# Working through edits to a nanobody against an AAA+ lid domain

The target is the AAA ATPase AAA+ lid domain-containing protein from Candidatus Woesearchaeota archaeon.

Target sequence: MSLEKNVDIDRLLDKMDLFSGAEIKAVCTEAGYFAIRANRFRIKHDDFAKAIEKVRRDEKLEGRDYMHMFG

Starting design, a nanobody (VHH) numbered sequentially along the chain: QVQLVESGGGLVQAGGSLRLSCTASGRTSDNYVIAWFRQAPGKERDRVSAILLPGDFTWYHDSVKGRFTISRDNAKNTVYLQMNSLKPEDTAVYYCAARRLGRYGVPGKYDYWGQGTQVTVSS

A model of the two together, with the target as the first chain:
Amino acid sequence: MSLEKNVDIDRLLDKMDLFSGAEIKAVCTEAGYFAIRANRFRIKHDDFAKAIEKVRRDEKLEGRDYMHMFG
Amino acid sequence: QVQLVESGGGLVQAGGSLRLSCTASGRTSDNYVIAWFRQAPGKERDRVSAILLPGDFTWYHDSVKGRFTISRDNAKNTVYLQMNSLKPEDTAVYYCAARRLGRYGVPGKYDYWGQGTQVTVSS
């Protein structure tokens, strides 16, 4: 699946700077799902950006639950 | 540490095709963007295509879109650039480069570069 021409790939990559390999793979999976749900064969910048934020929120919530368990 | 070696450059007539290869060795994983850059004499180095390995998502500069195709063979740790419908304006030294994703990457920087392969398109 290809990115649309207006995707700022460098800006998206910078947003994943602290992500693990597993989180990056999750971003790619989620970005694909956003495009498929919209009946598209190309990934828009917003699909990828939303995927990044979704994975970031899921990590924050998971980390918050973990800290609560020890806390 | 990753070492990148390009191959497949050469002289070709306008309208012709070439396939460049970028083979990675050393510590390899899916946590990279692999990109092809080109630099013509007296010009700045420009990115012409990239592949985000964790999803095989591809990107193309408008000047090559529809003519160039980036792909990979994971079993050979090799990324290809298929260049079709070549024009004299495509004449340049082509470099492959790797940027580490996520943790341990440096934002905006490609950490590893090949030595380049010359592509010359005659009219």
């Amino acid at each position: 699946m290809s990115l649309e021409k207006n995707v700022d790939i460098d800006r998206l990559l910078d947003k994943m700077d602290l992500f693990s390999g597993a989180e990056i793979k999750a971003v790619c999976t989620e970005a694909g799902y956003f495009a498929i749900r919209a009946n598209r064969f190309r990934i828009k910048h917003d699909d990828f950006a939303k995927a990044i934020e979704k994975v970031r929120r899921d990590e924050k919530l998971e980390g918050r639950d973990y800290m609560h368990m020890f806390g | 540490q990753v070492q990148l070696v390009e191959s497949g450059g050469g002289l070709v007539q306008a309208g012709g095709s070439l396939r460049l290869s970028c083979t990675a060795s050393g510590r390899t994983s899916d946590n990279y963007v692999i990109a092809w850059f080109r630099q013509a004499p007296g010009k700045e180095r420009d990115r012409v295509s990239a592949i985000l390995l964790p999803g095989d998502f591809t990107w193309y500069h408008d000047s090559v879109k529809g003519r160039f195709t980036i792909s990979r063979d994971n079993a050979k740790n090799t990324v290809y650039l298929q260049m079709n419908s070549l024009k004299p304006e495509d004449t340049a030294v082509y470099y492959c480069a790797a940027r580490r994703l996520g943790r341990y990457g440096v934002p905006g920087k490609y950490d590893y570069w090949g030595q380049g392969t010359q592509v010359t398109v005659s009219s």

Everything below is computed, not measured: the structures are predicted, and each verdict comes from a structure prediction model's view of the interface, not from an assay.

1. How does the P54V + R99V design stack up against the running best, here the starting design? Far behind it in predicted binding. P54, in CDR2, rests on the target's I24. R99, in CDR3, pairs its positive charge with the target's D10 and D14 and also lies against L13. With both edits the model no longer places the binder with confidence, so no new contacts can be read. Valine has no charge to offer two acids, which probably hurts, though the edits are not separated. Both are dropped.

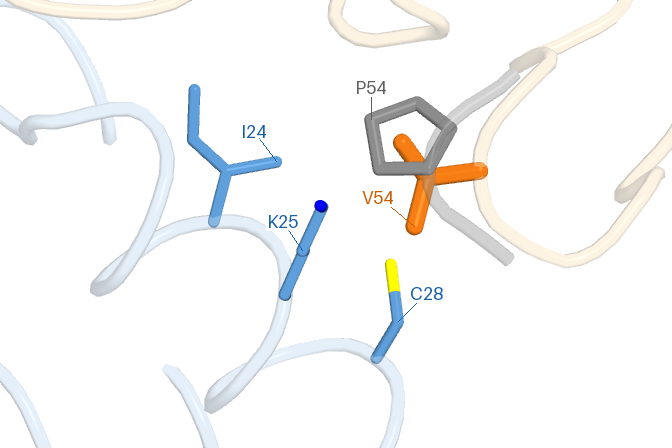
P54V with the target's I24, K25 and C28; the old side chain is gray, the new one orange and the target's residues blue. Each close-up shows one of several predicted models, with close polar atoms joined by dashes; the text goes by what most predictions agree on, which may be fewer bonds.

2. Where does the L52M + D56H + R99N design land relative to the running best? Well below it, by the model's prediction. L52, in CDR2, packs against the target's F48; nearby D56 makes only slight contact with M1; R99 holds D10 and D14 from CDR3. The predicted placement is again too uncertain to show what the new side chains do. Asparagine is polar but uncharged, so losing the attraction to the two acids is a likely part of the trouble. The starting design stays.

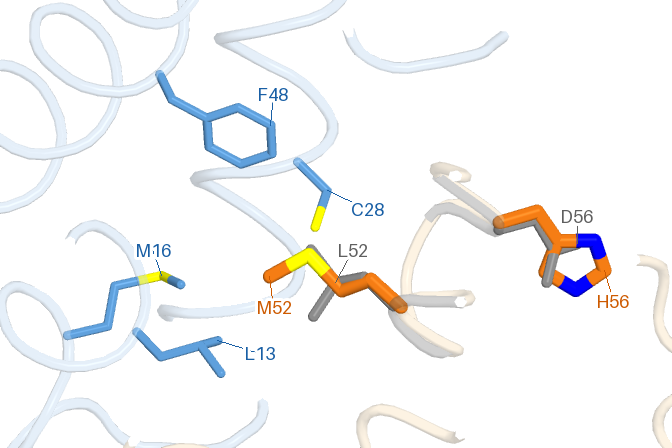
L52M and D56H beside the target's L13, M16, C28 and F48.

3. Would you keep the F57L + R99K + P107R design or drop it? Keep it; predicted binding improves. In CDR2, L57 still covers the target's M1, C28, I43 and F48, losing only L3, which the binder's W59 now touches. In CDR3, K99 keeps L13 but gives up the salt bridges to D10 and D14. R107, where a proline had only lain against D17, now forms a salt bridge with D17 and a hydrogen bond to the backbone of D14. That added charge pairing may outweigh the one lost at 99. All three edits carry forward.

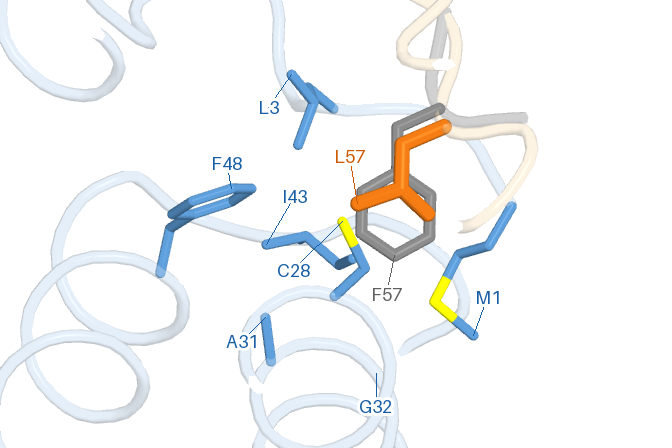
F57L with the target's M1, L3, C28, A31, G32, I43 and F48.

4. How does the V33I + L52F + K99P design stack up against the running best? Behind it, the model predicts. I33, in CDR1, still packs on the target's L13, and F52 spreads over L3, I9, L13, M16, C28 and F48, more than L52 reached. In CDR3, however, P99 hardly meets L13, and R103 loses its backbone hydrogen bonds with D17 and F19. Swapping a positive lysine for an uncharged proline near acidic residues is a plausible cost, but the edits came together. None is kept.

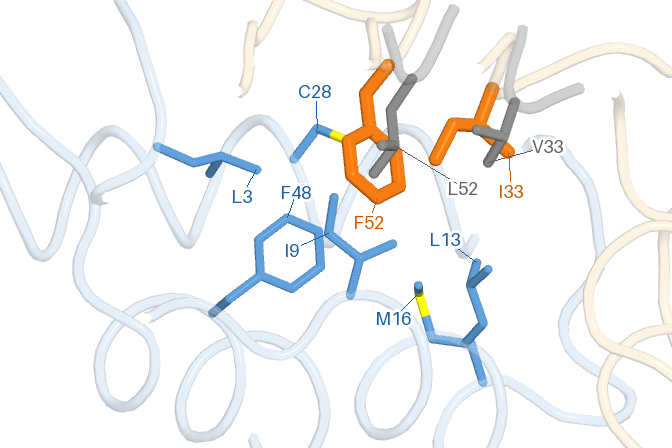
L52F and V33I among the target's L3, I9, L13, M16, C28 and F48.

5. Where does the P54F + K99R + L101V + Y104G design land relative to the running best? Above it, in the model's estimate. F54 packs on the target's I24 and C28, where P54 had touched I24 and K25. R99 restores the salt bridges to D10 and D14 while staying on L13. V101, also in CDR3, keeps L13 and I24 and adds M16; position 104 has no steady contact before or after. The regained charge pairing probably helps, alongside new contacts from W59 and D62 to the target's K5. All four edits carry forward.

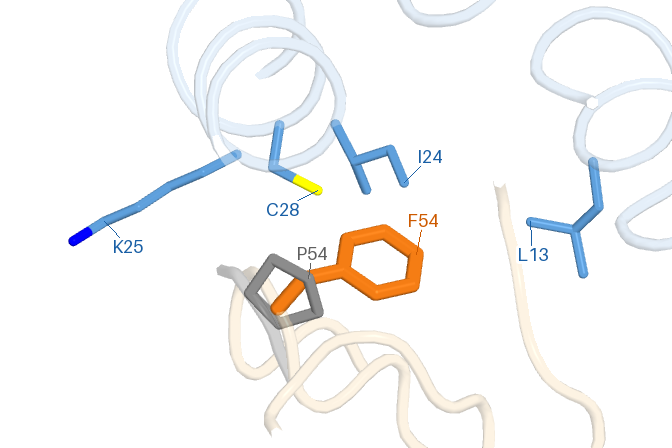
P54F near the target's L13, I24, K25 and C28.

6. Would you keep the L52Q + T58R design or drop it? Drop it; predicted binding suffers badly. Both positions are in CDR2. L52 sits against the target's L3, I9 and F48, while T58 shares backbone hydrogen bonds with M1 and L3. After the edits the model cannot settle on a placement. Glutamine's polar side chain is a poor match for those greasy neighbors, a likely contributor, but nothing here isolates it from the long, charged arginine at 58. The running best is unchanged.

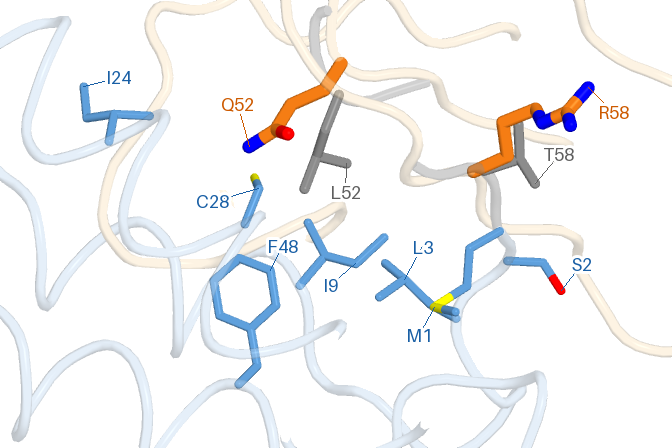
L52Q and T58R, with the edited design laid onto the earlier design's pose, beside the target's M1, S2, L3, I9, I24, C28 and F48.

7. How does the R107K + Y110H design stack up against the running best? Ahead of it, by prediction. Both edits are in CDR3. K107 does what R107 did, packing on the target's D14 and forming a salt bridge with D17, as expected when one positive side chain replaces another. H110, like Y110, only grazes D10. The contacts therefore show why little is lost, but not why the prediction improves. Both edits carry forward.

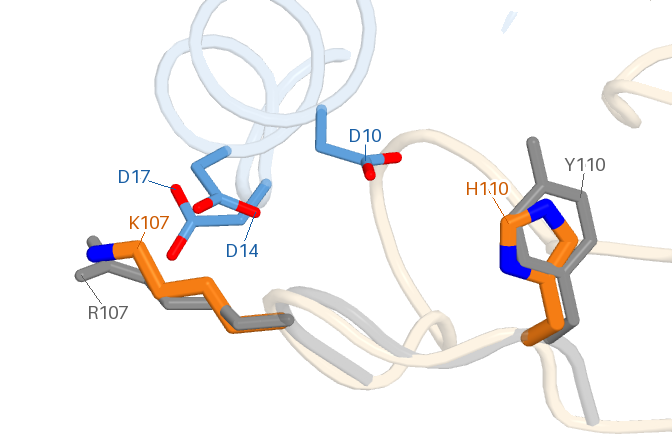
R107K and Y110H with the target's D10, D14 and D17.

8. Where does the N31Y + L52I + R99G + G108T design land relative to the running best? Far below it, the model predicts. N31, in CDR1, brushes the target's G21 and I24; L52 packs on L3 and F48; R99 holds D10 and D14; G108, in CDR3, makes a backbone hydrogen bond to D14. With four edits at once, the predicted pose is lost. Glycine at 99 has no side chain to reach the acids, probably a serious loss, though the other three may add to it. All are dropped.

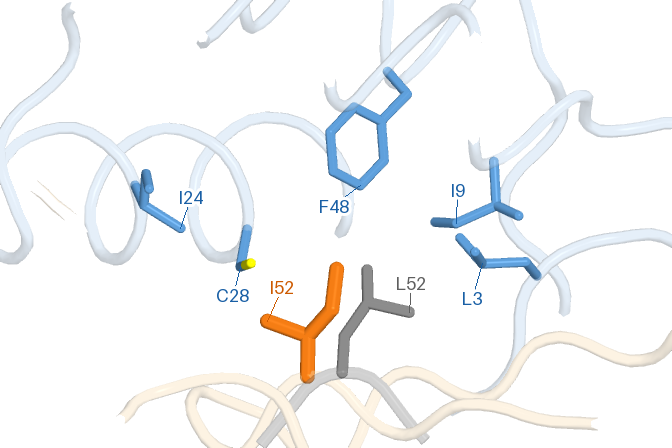
L52I with the target's L3, I9, I24, C28 and F48.

9. Would you keep the L52F + G108A design or drop it? Keep it; predicted binding improves. F52 holds the target's L3 and F48 and adds I9 and L13, while N31 now packs on I24. In CDR3, A108 loses the backbone hydrogen bond to D14. The larger, aromatic side chain at 52 probably repays that loss by covering more greasy surface. The same L52F edit was in a losing set earlier, beside K99P, so its company seems to matter. Both edits carry forward.

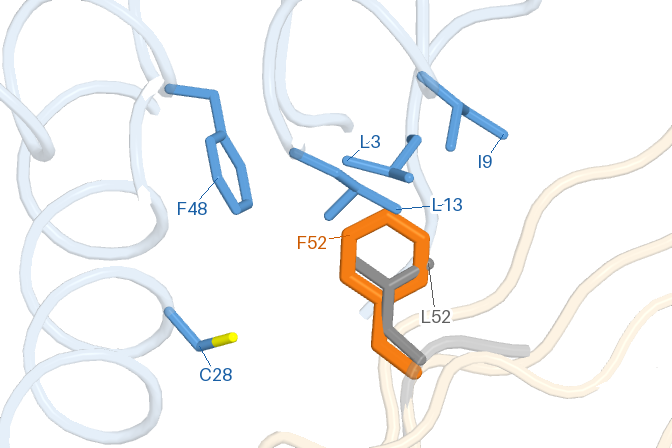
L52F against the target's L3, I9, L13, C28 and F48.

10. How does the N31L + V33P + F54L + V101S design stack up against the running best? A long way behind it, on the model's reckoning. N31 and F54 pack on the target's I24, F54 also on C28; V33 lies on L13; V101 covers L13, M16 and I24. None of these contacts can be traced afterwards, as the pose is no longer confident. Serine is small and polar, ill suited to V101's greasy surroundings, which may be one cause among four. The running best stands.

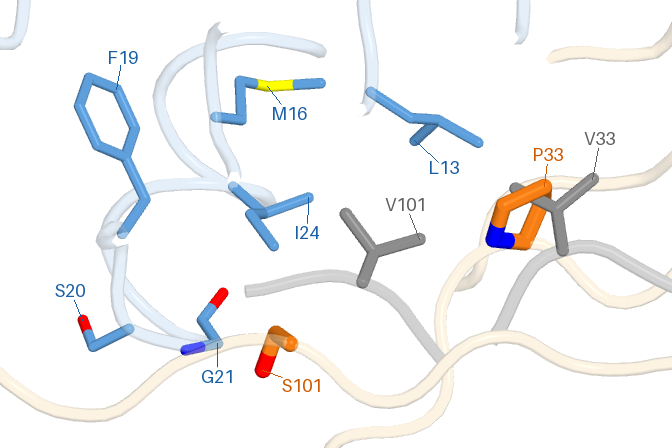
V101S and V33P near the target's L13, M16, F19, S20, G21 and I24.

11. Where does the N31G + G102D design land relative to the running best? Far below it, in predicted binding. N31 packs on the target's I24 from CDR1, and G102, in CDR3, skims M16, D17, F19 and I24. The model gives no dependable pose for the edited pair. Aspartate at 102 would bring a negative charge near the target's own D17, a likely repulsion, while glycine at 31 removes a side chain that had a contact. Neither edit is kept.

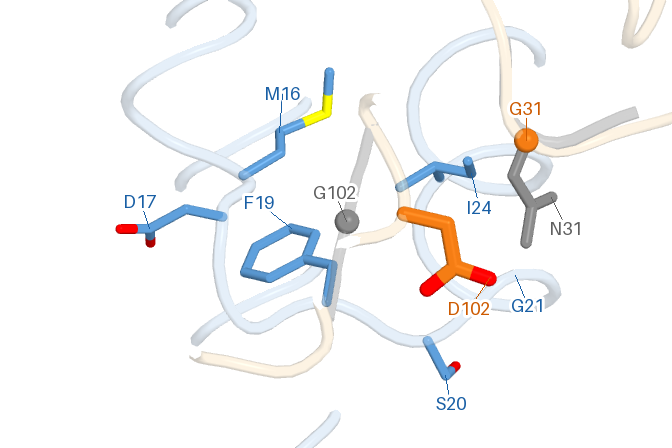
G102D and N31G, with the edited design laid onto the earlier design's pose, beside the target's M16, D17, F19, S20, G21 and I24.

12. Would you keep the N31S + G102E design or drop it? Drop it; the model expects much weaker binding. The binder shifts on the target, and neither S31 nor E102 has a steady contact. Y32 picks up I24 and F54 picks up K25, but V33 leaves L13, F52 leaves L3 and L57 leaves M1. Glutamate, like aspartate, is negative and would sit poorly near D17, which may help explain the shift. The running best is unchanged.

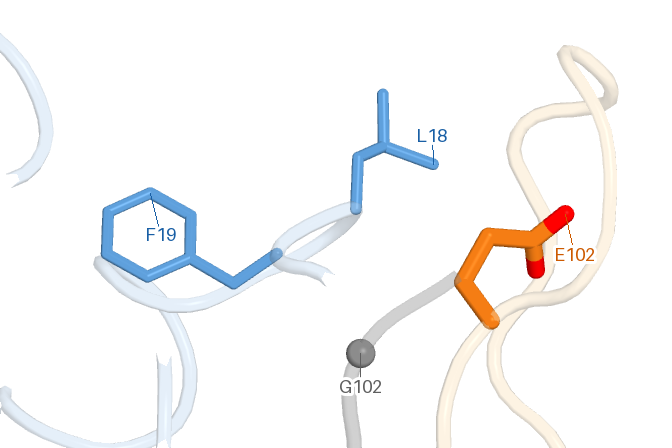
G102E with the target's L18 and F19, the old binder laid onto the new pose.

13. How does the N31E + V101Y + G104S + K109T design stack up against the running best? Far behind it, by prediction. E31 moves from the target's I24 to G21, and Y101 keeps M16 and I24 but loses L13. S104 gains hydrogen bonds to E23 and E59, yet T109 loses the contact K109 made with D10. The pose shifts too, taking V33 off L13. Losing lysine's positive charge beside an acid is a plausible cost that the new hydrogen bonds do not cover. All four edits go.

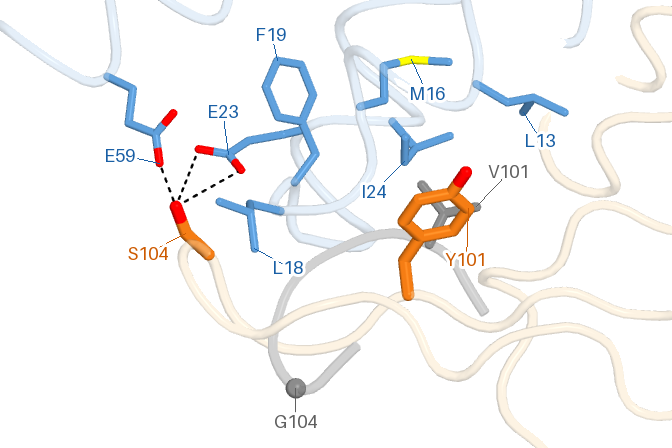
V101Y and G104S with the target's L13, M16, L18, F19, E23, I24 and E59, the old binder laid onto the new pose.

14. Where does the F54L + L57A + W59F design land relative to the running best? Far below it, the model predicts. All three positions are in CDR2. L54 still packs on the target's I24 but loses C28. A57 keeps only C28, giving up M1, L3, I43 and F48. F59 keeps I9 but loses L3, K5 and the hydrogen bonds to the backbone of E4 and K5. Alanine is probably too small to fill leucine's place, though the losses at 59 may matter as much. The set is dropped.

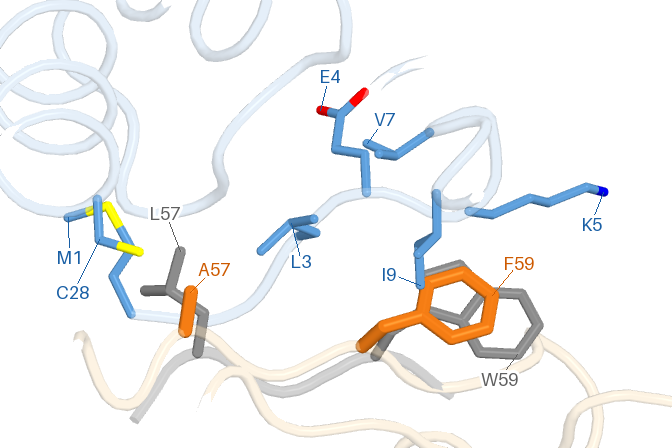
W59F and L57A beside the target's M1, L3, E4, K5, V7, I9 and C28.

15. Would you keep the R99K + G102I design or drop it? Drop it; predicted binding falls sharply. K99 stays on the target's L13 but loses the salt bridges to D10 and D14. I102 has no steady contact, and the pose shifts, with N31 leaving I24 and F54 leaving C28. Lysine at 99 was part of an improved design earlier, so the bulk added at 102 is a reasonable suspect, but not a proven one. Both edits are set aside.

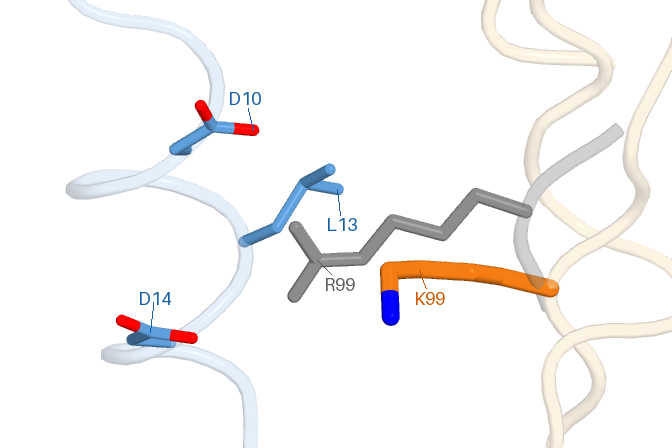
R99K near the target's D10, L13 and D14.

16. How does the F52L + V101L design stack up against the running best? Far behind it, in the model's prediction. F52 packs on the target's L3, I9, L13 and F48, and V101 on L13, M16 and I24. Both edits return to the starting design's residues, yet the confident pose disappears. Leucine is greasy too, but it lacks phenylalanine's aromatic ring, which may matter at 52 now that the surroundings have changed. The pair cannot be untangled, and neither is kept.

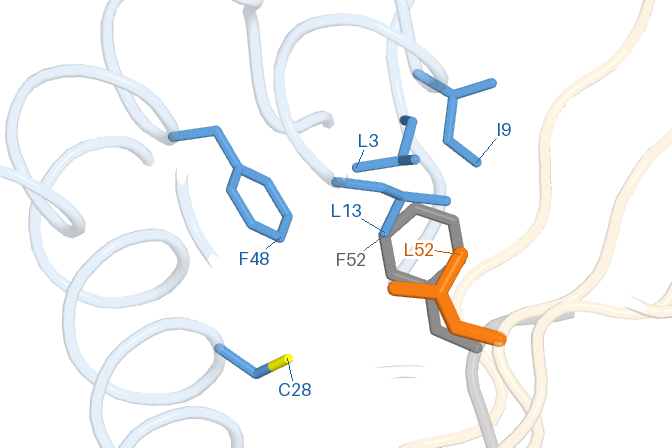
F52L with the target's L3, I9, L13, C28 and F48.

17. Where does the N31D + R103S design land relative to the running best? Far below it, by prediction. N31 packs on the target's I24, and R103, in CDR3, shares backbone hydrogen bonds with D17 and F19. No trustworthy pose remains to show what replaces them. A negative charge at 31 is a poor partner for greasy I24, a possible cause, while the part played by R103's side chain is unclear. Both edits are dropped.

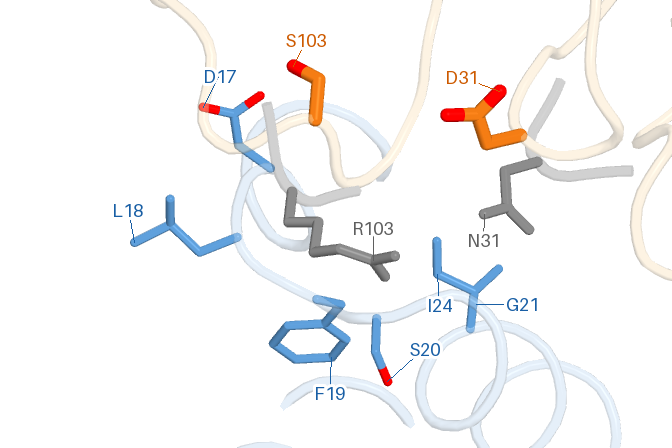
R103S and N31D with the target's D17, L18, F19, S20, G21 and I24.

The overall best is therefore the L52F + G108A design, built on the earlier kept edits and predicted to bind far better than the starting design.

Final design: QVQLVESGGGLVQAGGSLRLSCTASGRTSDNYVIAWFRQAPGKERDRVSAIFLFGDLTWYHDSVKGRFTISRDNAKNTVYLQMNSLKPEDTAVYYCAARRVGRGGVKAKHDYWGQGTQVTVSS

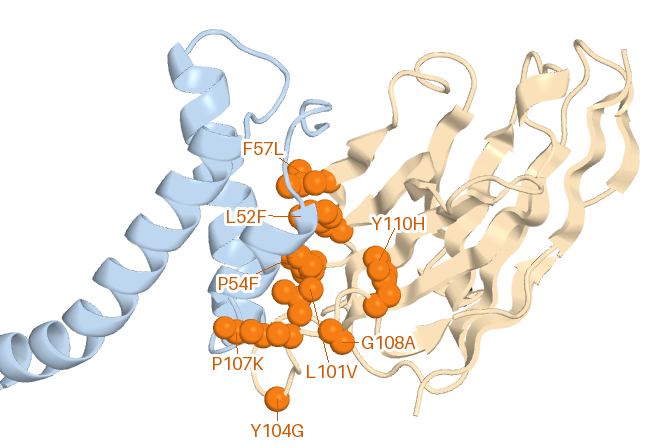
The whole final complex, with the target pale blue, the binder pale orange, and the side chains that differ from the start shown as orange spheres.

What does this target want from a binder? The predictions favor greasy side chains in CDR2: phenylalanine at 52 and 54, and leucine at 57, covering the target's L3, I9, L13, I24, C28, I43 and F48. They favor keeping W59, which adds hydrogen bonds to the target's backbone. In CDR3 they favor positive charge facing the target's acids: arginine at 99 for D10 and D14, and lysine or arginine at 107 for D14 and D17. Lysine at 99 fared well in one set and badly in another. Valine suits 101, and V33 serves L13 from CDR1.

What should be avoided? Uncharged residues at 99, polar ones at 52 or 101, and alanine at 57 all appear only in losing designs. So does every replacement tried for N31 and G102, and the single changes tried at T58 and R103. Because those edits always came in company, treat each as a caution, not a settled rule.